# Shaping a nanobody against a bacterial thioredoxin

A small, compact protein poses an awkward chemical problem: it offers few deep pockets, and its exposed greasy side chains lie among charged ones. A binder has to cover the former without stranding the latter away from water. Here the target was a thioredoxin from Bacillota, and the binder was a 120-residue nanobody (VHH). All structures and outcomes below are computed predictions, and none comes from an assay.

Target sequence: MSDKITYLTDENFESVLSGAKAAVVDFYADWCGPCMSMVSLYDQLAEEYDGKVVFCKVNTDEQKRLAIKNKVMSIPCFMFYKDGSMAERHDGTMSEVDFKKKLDAIL

Starting nanobody: DVQLVESGGGLVQPGGSLRLSCAASGDIFGIEAMGWYRQAPGKQRELVATITSDGITNYADSVKGRFTISRDNAKNTVYLQMNSLRPEDTAVYYCNARKLISSIFAKPYWGQGTLVTVSS

Residues are numbered sequentially along each chain, with no antibody numbering scheme. A script chose the swaps, always in the binder, and applied them to the best design so far, called the current lead.

## 1. Positions 98 and 104

The first variant changed R to K at position 98 and I to W at position 104, both in CDR3. The starting design could not be placed reliably on the target, so neither residue had known partners.

Predicted binding by this variant trailed that of the starting design. Its placement was uncertain too, leaving no contacts to explain the loss.

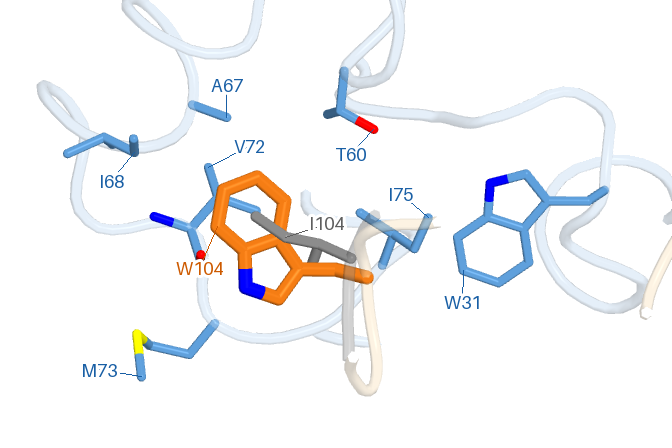
I to W at position 104 is shown with the old side chain in gray, the new one in orange, and target residues including W31, V72, M73 and I75 in blue. The close-ups each come from a single predicted structure, whose polar contacts are dashed; only those that persist from model to model count as bonds in the text.

## 2. Positions 32, 100 and 106

This variant combined E to R at position 32 in CDR1 with L to H at position 100 and A to Y at position 106 in CDR3. The old residues had no dependable contacts.

The takeaway from the prediction was that binding deteriorated. No credible complex emerged, and no single swap could be blamed.

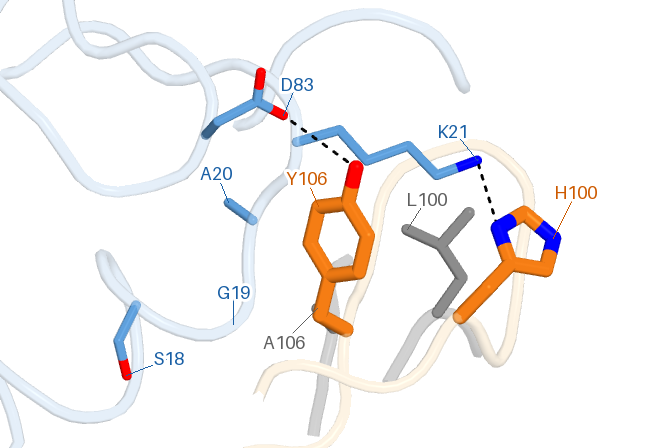
A to Y at position 106 and L to H at position 100 are shown with target S18, G19, A20, K21 and D83, the old binder laid onto the new pose.

## 3. Positions 58, 100 and 103

Next came N to D at position 58 in CDR2, with L to F at position 100 and S to T at position 103. What the old residues touched was likewise unknown.

With these swaps in place, the target was predicted to be engaged less well. The docking remained unsettled and offered no explanation, so the starting design stayed the current lead.

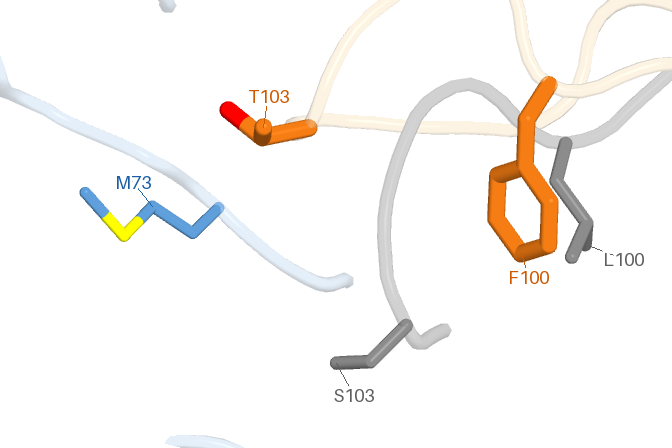
S to T at position 103 and L to F at position 100 are shown with target M73, the old binder laid onto the new pose.

## 4. Position 100

The sole swap was L to K at position 100, where the leucine had no established partner.

Per the model, this probably enhanced recognition of the target, and the variant became the current lead. The nanobody now had a well-defined placement, with K100 against target W31. Lysine can lay its hydrocarbon stem along an indole ring while keeping its charged tip in water, which may have suited this spot better than a wholly greasy side chain.

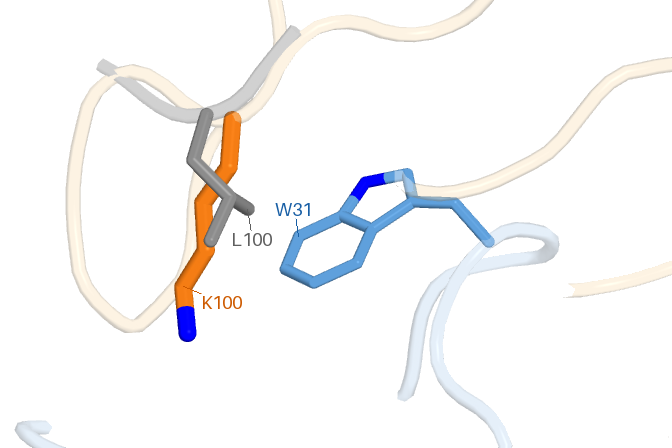
L to K at position 100 is shown with target W31.

## 5. Positions 52, 100 and 105

This variant carried T to Y at position 52 in CDR2, K to A at position 100 and F to L at position 105 in CDR3. Binder T52 had rested on target G33, K100 on W31, and F105 against T60, K64, A67 and I68.

On this prediction, the combination would make binding far weaker, and it was discarded. The model could no longer settle on an orientation. Shrinking the side chains at 100 and 105 plausibly removed useful packing, and tyrosine may have crowded position 52, but these effects could not be separated.

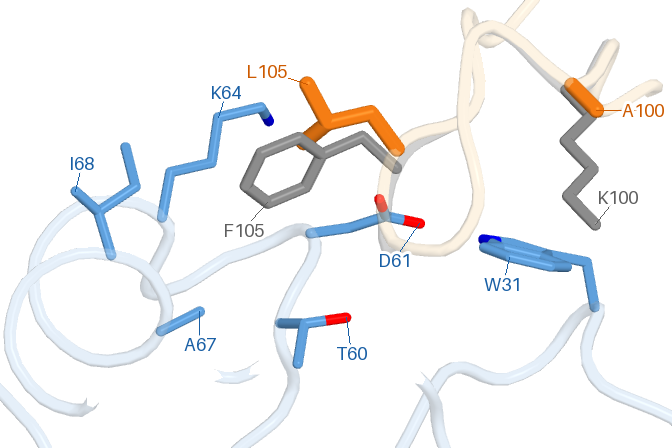
F to L at position 105 and K to A at position 100 are shown with target W31, T60, K64, A67 and I68, the variant laid onto the earlier pose.

## 6. Position 98

The swap was R to Y at position 98. The arginine had leaned on target W31 and formed a salt bridge with target D61.

The bottom line was improved predicted binding, and Y98 was carried forward. The salt bridge disappeared, but the tyrosine lay against target D30 and W31, while binder T52 picked up target M36. An exposed ion pair often earns little because both partners must shed water, so a rigid ring beside the tryptophan may have been the better bargain.

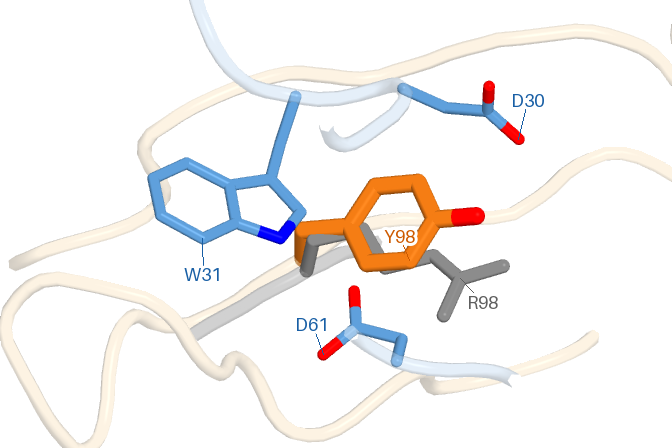
R to Y at position 98 is shown with target D30, W31 and D61.

## 7. Positions 56, 58 and 107

This variant joined I to F at position 56 and N to F at position 58, both in CDR2, with K to R at position 107 in CDR3. Binder I56 had touched target G33 and M36, N58 had touched M36, and K107 had no lasting partner.

Modelled binding surpassed that of the current lead, and all three swaps were kept. F56 extended its contacts to target S37 and F58 to V39, while R107 still made no consistent contact. Binder L47 met target D30, and T52 lost M36. The rings probably covered the helix around M36 more fully, though this variant alone could not apportion credit.

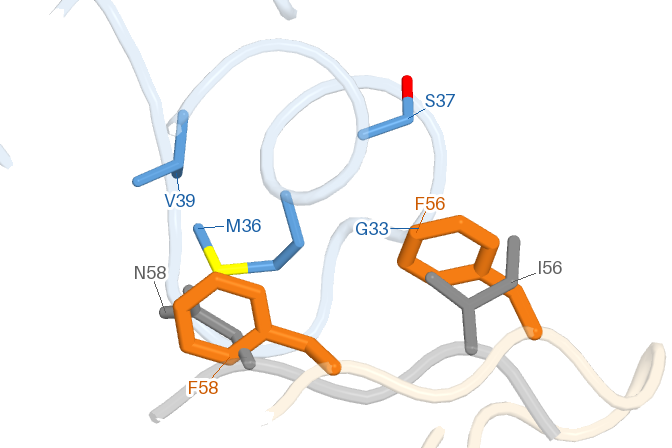
I to F at position 56 and N to F at position 58 are shown with target G33, M36, S37 and V39.

## 8. Position 50

The swap was T to I at position 50 in CDR2, where threonine had only grazed target D30.

The takeaway was that predicted binding deteriorated sharply, so the swap was set aside. No trustworthy arrangement of the two proteins remained. The threonine's slight contact did not explain so large a loss.

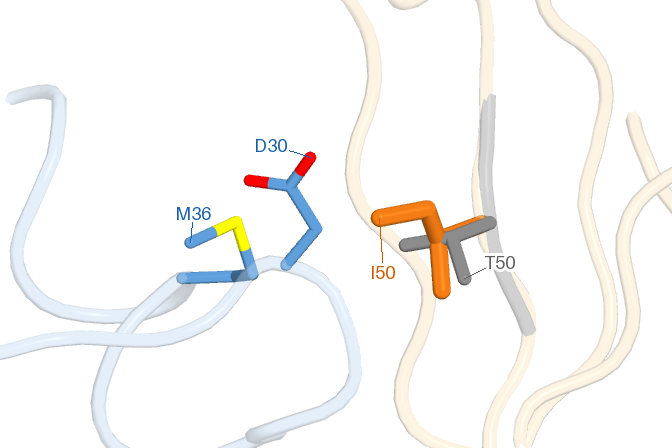
T to I at position 50 is shown with target D30 and M36, the variant laid onto the earlier pose.

## 9. Position 58

F to N at position 58 restored the original residue. The phenylalanine had covered target M36 and V39.

With asparagine in place, the target was predicted to be engaged far worse, and F58 stayed. N58 kept M36 but no longer reached V39. Elsewhere, binder L47 left target D30, binder T52 met G33, and the binder's D61 moved from near target D43 to M1. This single reversal showed that F58 mattered in the model, probably by covering the hydrophobic face of the helix and steadying the whole orientation.

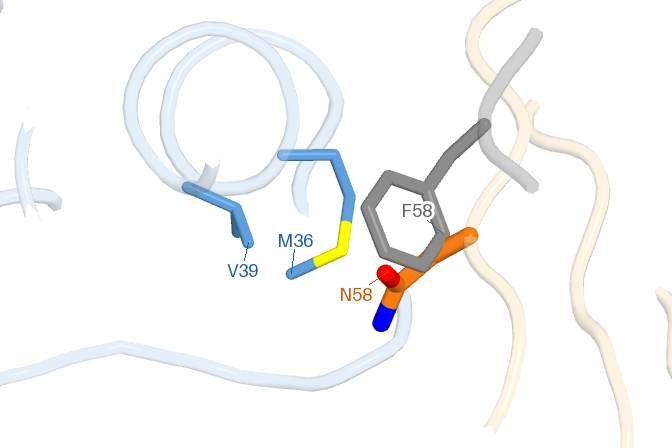
F to N at position 58 is shown with target M36 and V39.

## 10. Position 98

This variant changed Y to I at position 98. The tyrosine had sat against target D30 and W31.

Per the model, the swap probably impaired recognition severely, and Y98 was retained. The complex became too uncertain to read. Hydrophobicity alone was apparently insufficient here: a short, branched side chain may lack the reach that both arginine and tyrosine had toward W31.

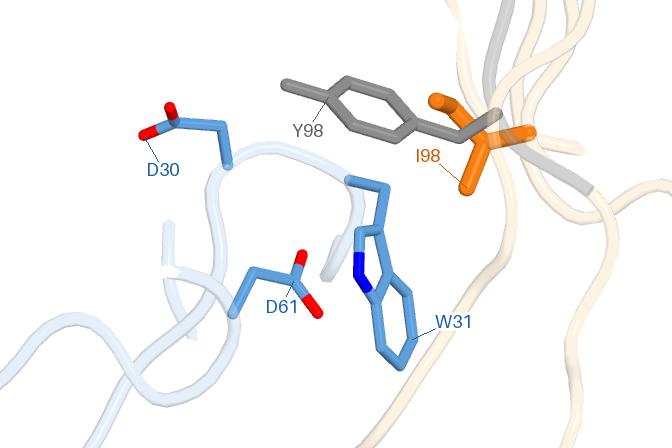
Y to I at position 98 is shown with target D30, W31 and D61.

## 11. Positions 32, 98 and 106

The swaps were E to Y at position 32, Y to A at position 98 and A to S at position 106. All the old residues had touched target W31. Y98 also met D30, and the backbone of A106 hydrogen-bonded to target D61.

On this prediction, the set would make binding much weaker, and it was dropped. There was no reliable structure to inspect. Losing the ring at 98 was a likely contributor, given variant 10, but the other swaps may have added to the damage.

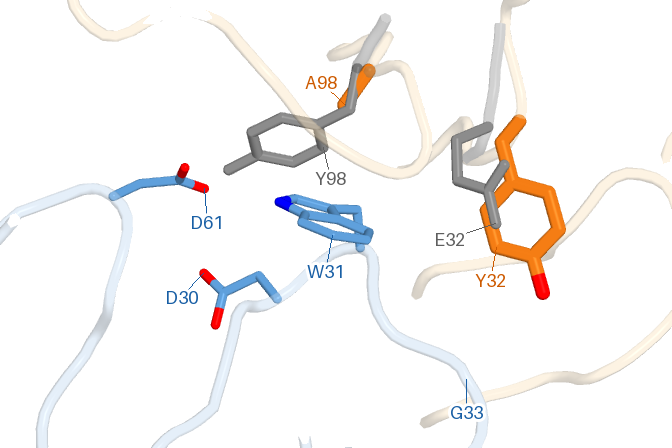
Y to A at position 98 and E to Y at position 32 are shown with target D30, W31, G33 and D61, the variant laid onto the earlier pose.

## 12. Position 105

F to Y at position 105 added a hydroxyl to a ring that had nestled among target T60, K64, A67 and I68.

The bottom line was poorer computed binding, so F105 remained. The tyrosine kept T60 and K64 and hydrogen-bonded to the K64 backbone, but it lost A67 and I68. Accommodating the hydroxyl probably drew the ring off those nonpolar residues, at a cost the new bond did not repay.

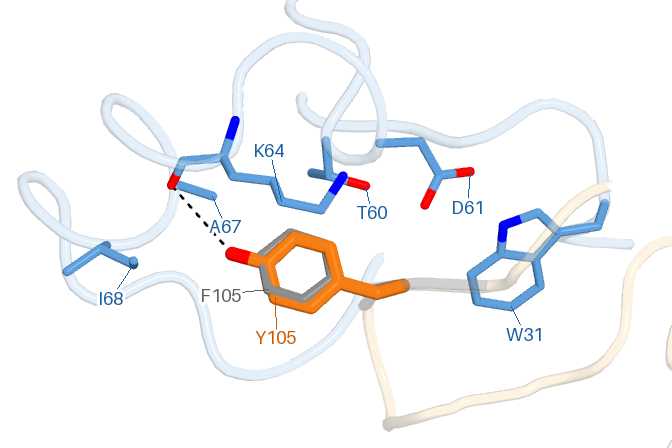
F to Y at position 105 is shown with target T60, K64, A67 and I68.

## 13. Position 103

The swap was S to R at position 103 in CDR3. The serine had hydrogen-bonded to the backbone of target M73.

Predicted binding by this variant resembled that of the current lead, which was kept. The arginine gave up the hydrogen bond and only brushed target W31, M73 and I75. The bond was evidently dispensable, perhaps because a flexible, charged side chain could make light contacts while staying hydrated.

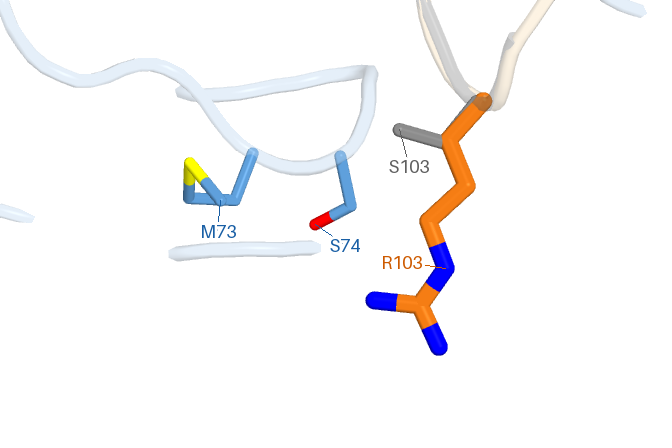
S to R at position 103 is shown with target M73 and S74.

## 14. Position 103

This variant tried S to I at position 103, again replacing the serine bonded to target M73.

The takeaway was that modelled binding deteriorated, and serine stayed. Isoleucine made only glancing contact with target W31, M73, S74 and I75. Since arginine had lost the same bond without penalty, the likelier problem was a rigid, greasy side chain that found nowhere to bury itself.

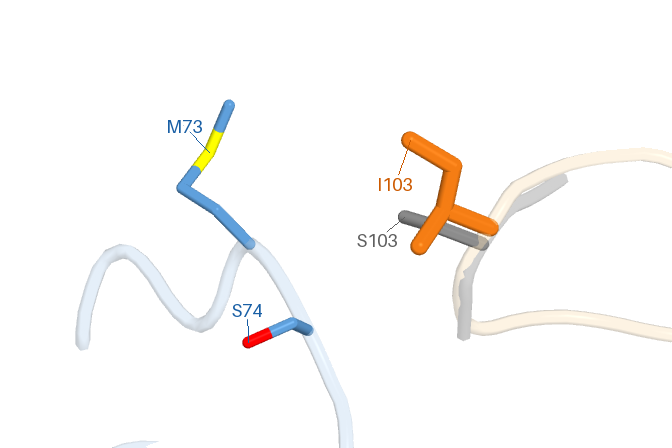
S to I at position 103 is shown with target M73 and S74.

## 15. Position 106

The swap was A to K at position 106. The alanine had lain against target W31, with its backbone hydrogen-bonded to target D61.

With lysine in place, the target was predicted to be engaged far worse, and the variant was rejected. Its position on the target could not be pinned down. Although the nearby aspartate might seem to invite a positive charge, the close backbone approach probably left little room for a long side chain.

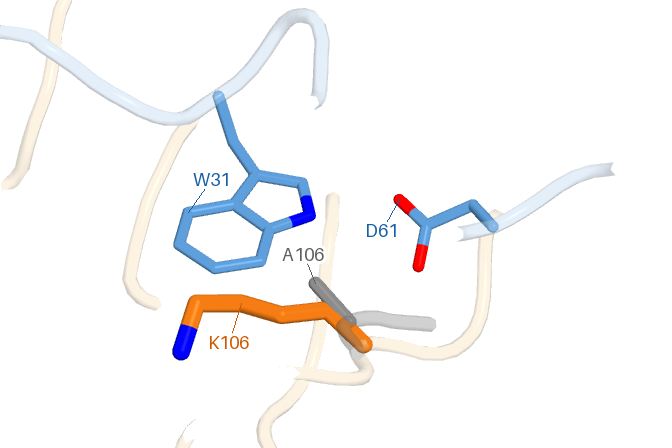
A to K at position 106 is shown with target W31 and D61.

## 16. Positions 58 and 103

This variant paired F to I at position 58 with S to L at position 103. F58 had spanned target M36 and V39, and S103 had bonded to the M73 backbone.

Per the model, the pair probably impaired recognition greatly, and neither swap was kept. I58 touched only M36, while L103 skimmed W31, M73 and I75. Binder F56 lost target M36, L47 lost D30, and T52 gained G33. The changes echoed variants 9 and 14, so both swaps may have contributed.

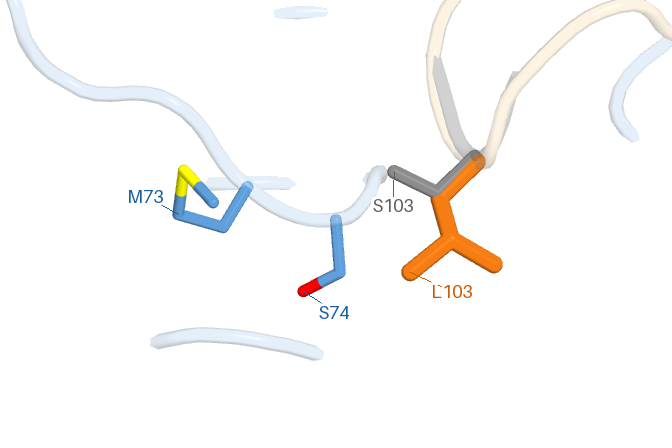
S to L at position 103 is shown with target M73 and S74.

## 17. Positions 56 and 58

The swaps were F to H at position 56 and F to R at position 58. Between them, the old rings had covered target G33, M36, S37 and V39.

On this prediction, the pair would make binding far weaker, so both phenylalanines stayed. H56 kept the neighbors of F56, but R58 left M36 and V39 for a salt bridge with target D30. Binder Y37 lost its hydrogen bond to D30, L47 also lost D30, and binder T52 and D54 moved onto G33. The new ion pair seemed a poor exchange for the packing and hydrogen bond it displaced.

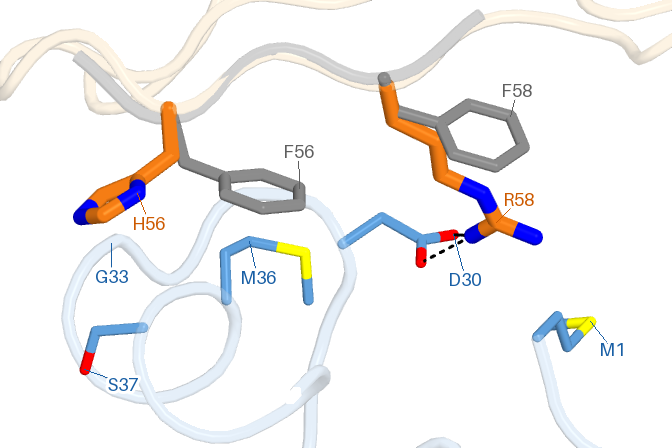
F to H at position 56 and F to R at position 58 are shown with target D30, G33, M36 and S37, the old binder laid onto the new pose.

## 18. Positions 50 and 52

This variant combined T to I at position 50 with T to I at position 52. Binder T50 had lightly touched target D30, and T52 had just reached W31 and G33.

The bottom line was improved predicted binding, and both swaps were adopted. I50 pressed against D30 and I52 against W31 and G33, although binder E32 lost W31 and Y98 lost D30. The swap at 50 had fared very badly alone, so I52 changed its outcome, perhaps because the isoleucines formed a continuous surface that seated properly. I52 was never tried alone.

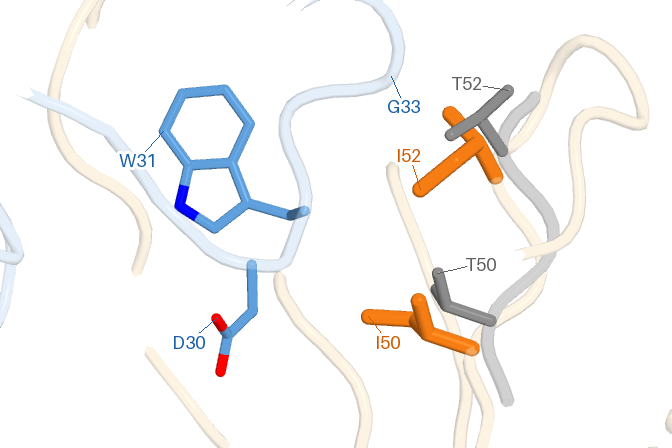
T to I at positions 50 and 52 is shown with target D30, W31 and G33.

## The resulting design

Variant 18 was the best design overall, with a confidently modelled interface and far better predicted binding than the start. It carried I50, I52, F56, F58, Y98, K100 and R107.

Final nanobody: DVQLVESGGGLVQPGGSLRLSCAASGDIFGIEAMGWYRQAPGKQRELVAIIISDGFTFYADSVKGRFTISRDNAKNTVYLQMNSLRPEDTAVYYCNAYKKISSIFARPYWGQGTLVTVSS

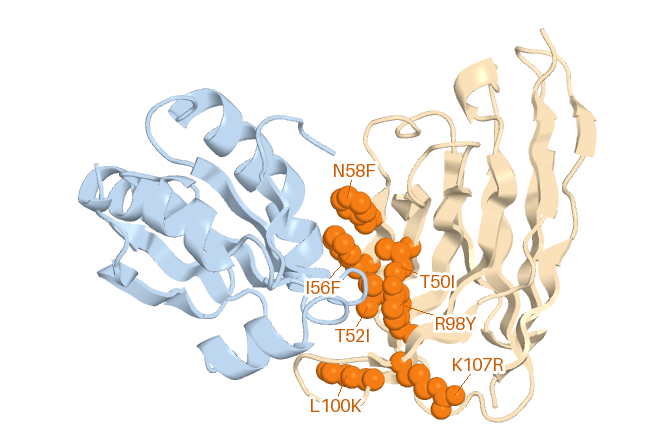
The whole final complex is shown with the target in pale blue, the binder in pale orange, and side chains that differ from the start as orange spheres.

## What this target wants from a binder

The predictions favor a binder that surrounds target W31, here with A33, I52, Y98, K100 and A106. Tyrosine suited position 98, lysine suited 100, and a small alanine at 106 let the backbone bond to target D61. Target D30 was met by a hydrogen bond from binder Y37 and packing from L47 and I50, with I50 favored only alongside I52.

On either side, the predictions favor nonpolar rings: F56 and especially F58 over the helix bearing target M36, and F105 against target A67 and I68. Binder I104 lay along target V72 to I75 and bonded through its backbone to T60. Position 103 did best with a polar residue, either serine or arginine.

The model argues against giving up the rings at 58 and 98, adding a hydroxyl at 105, placing a greasy side chain at 103 or a long one at 106, and trading close packing for a new salt bridge or hydrogen bond.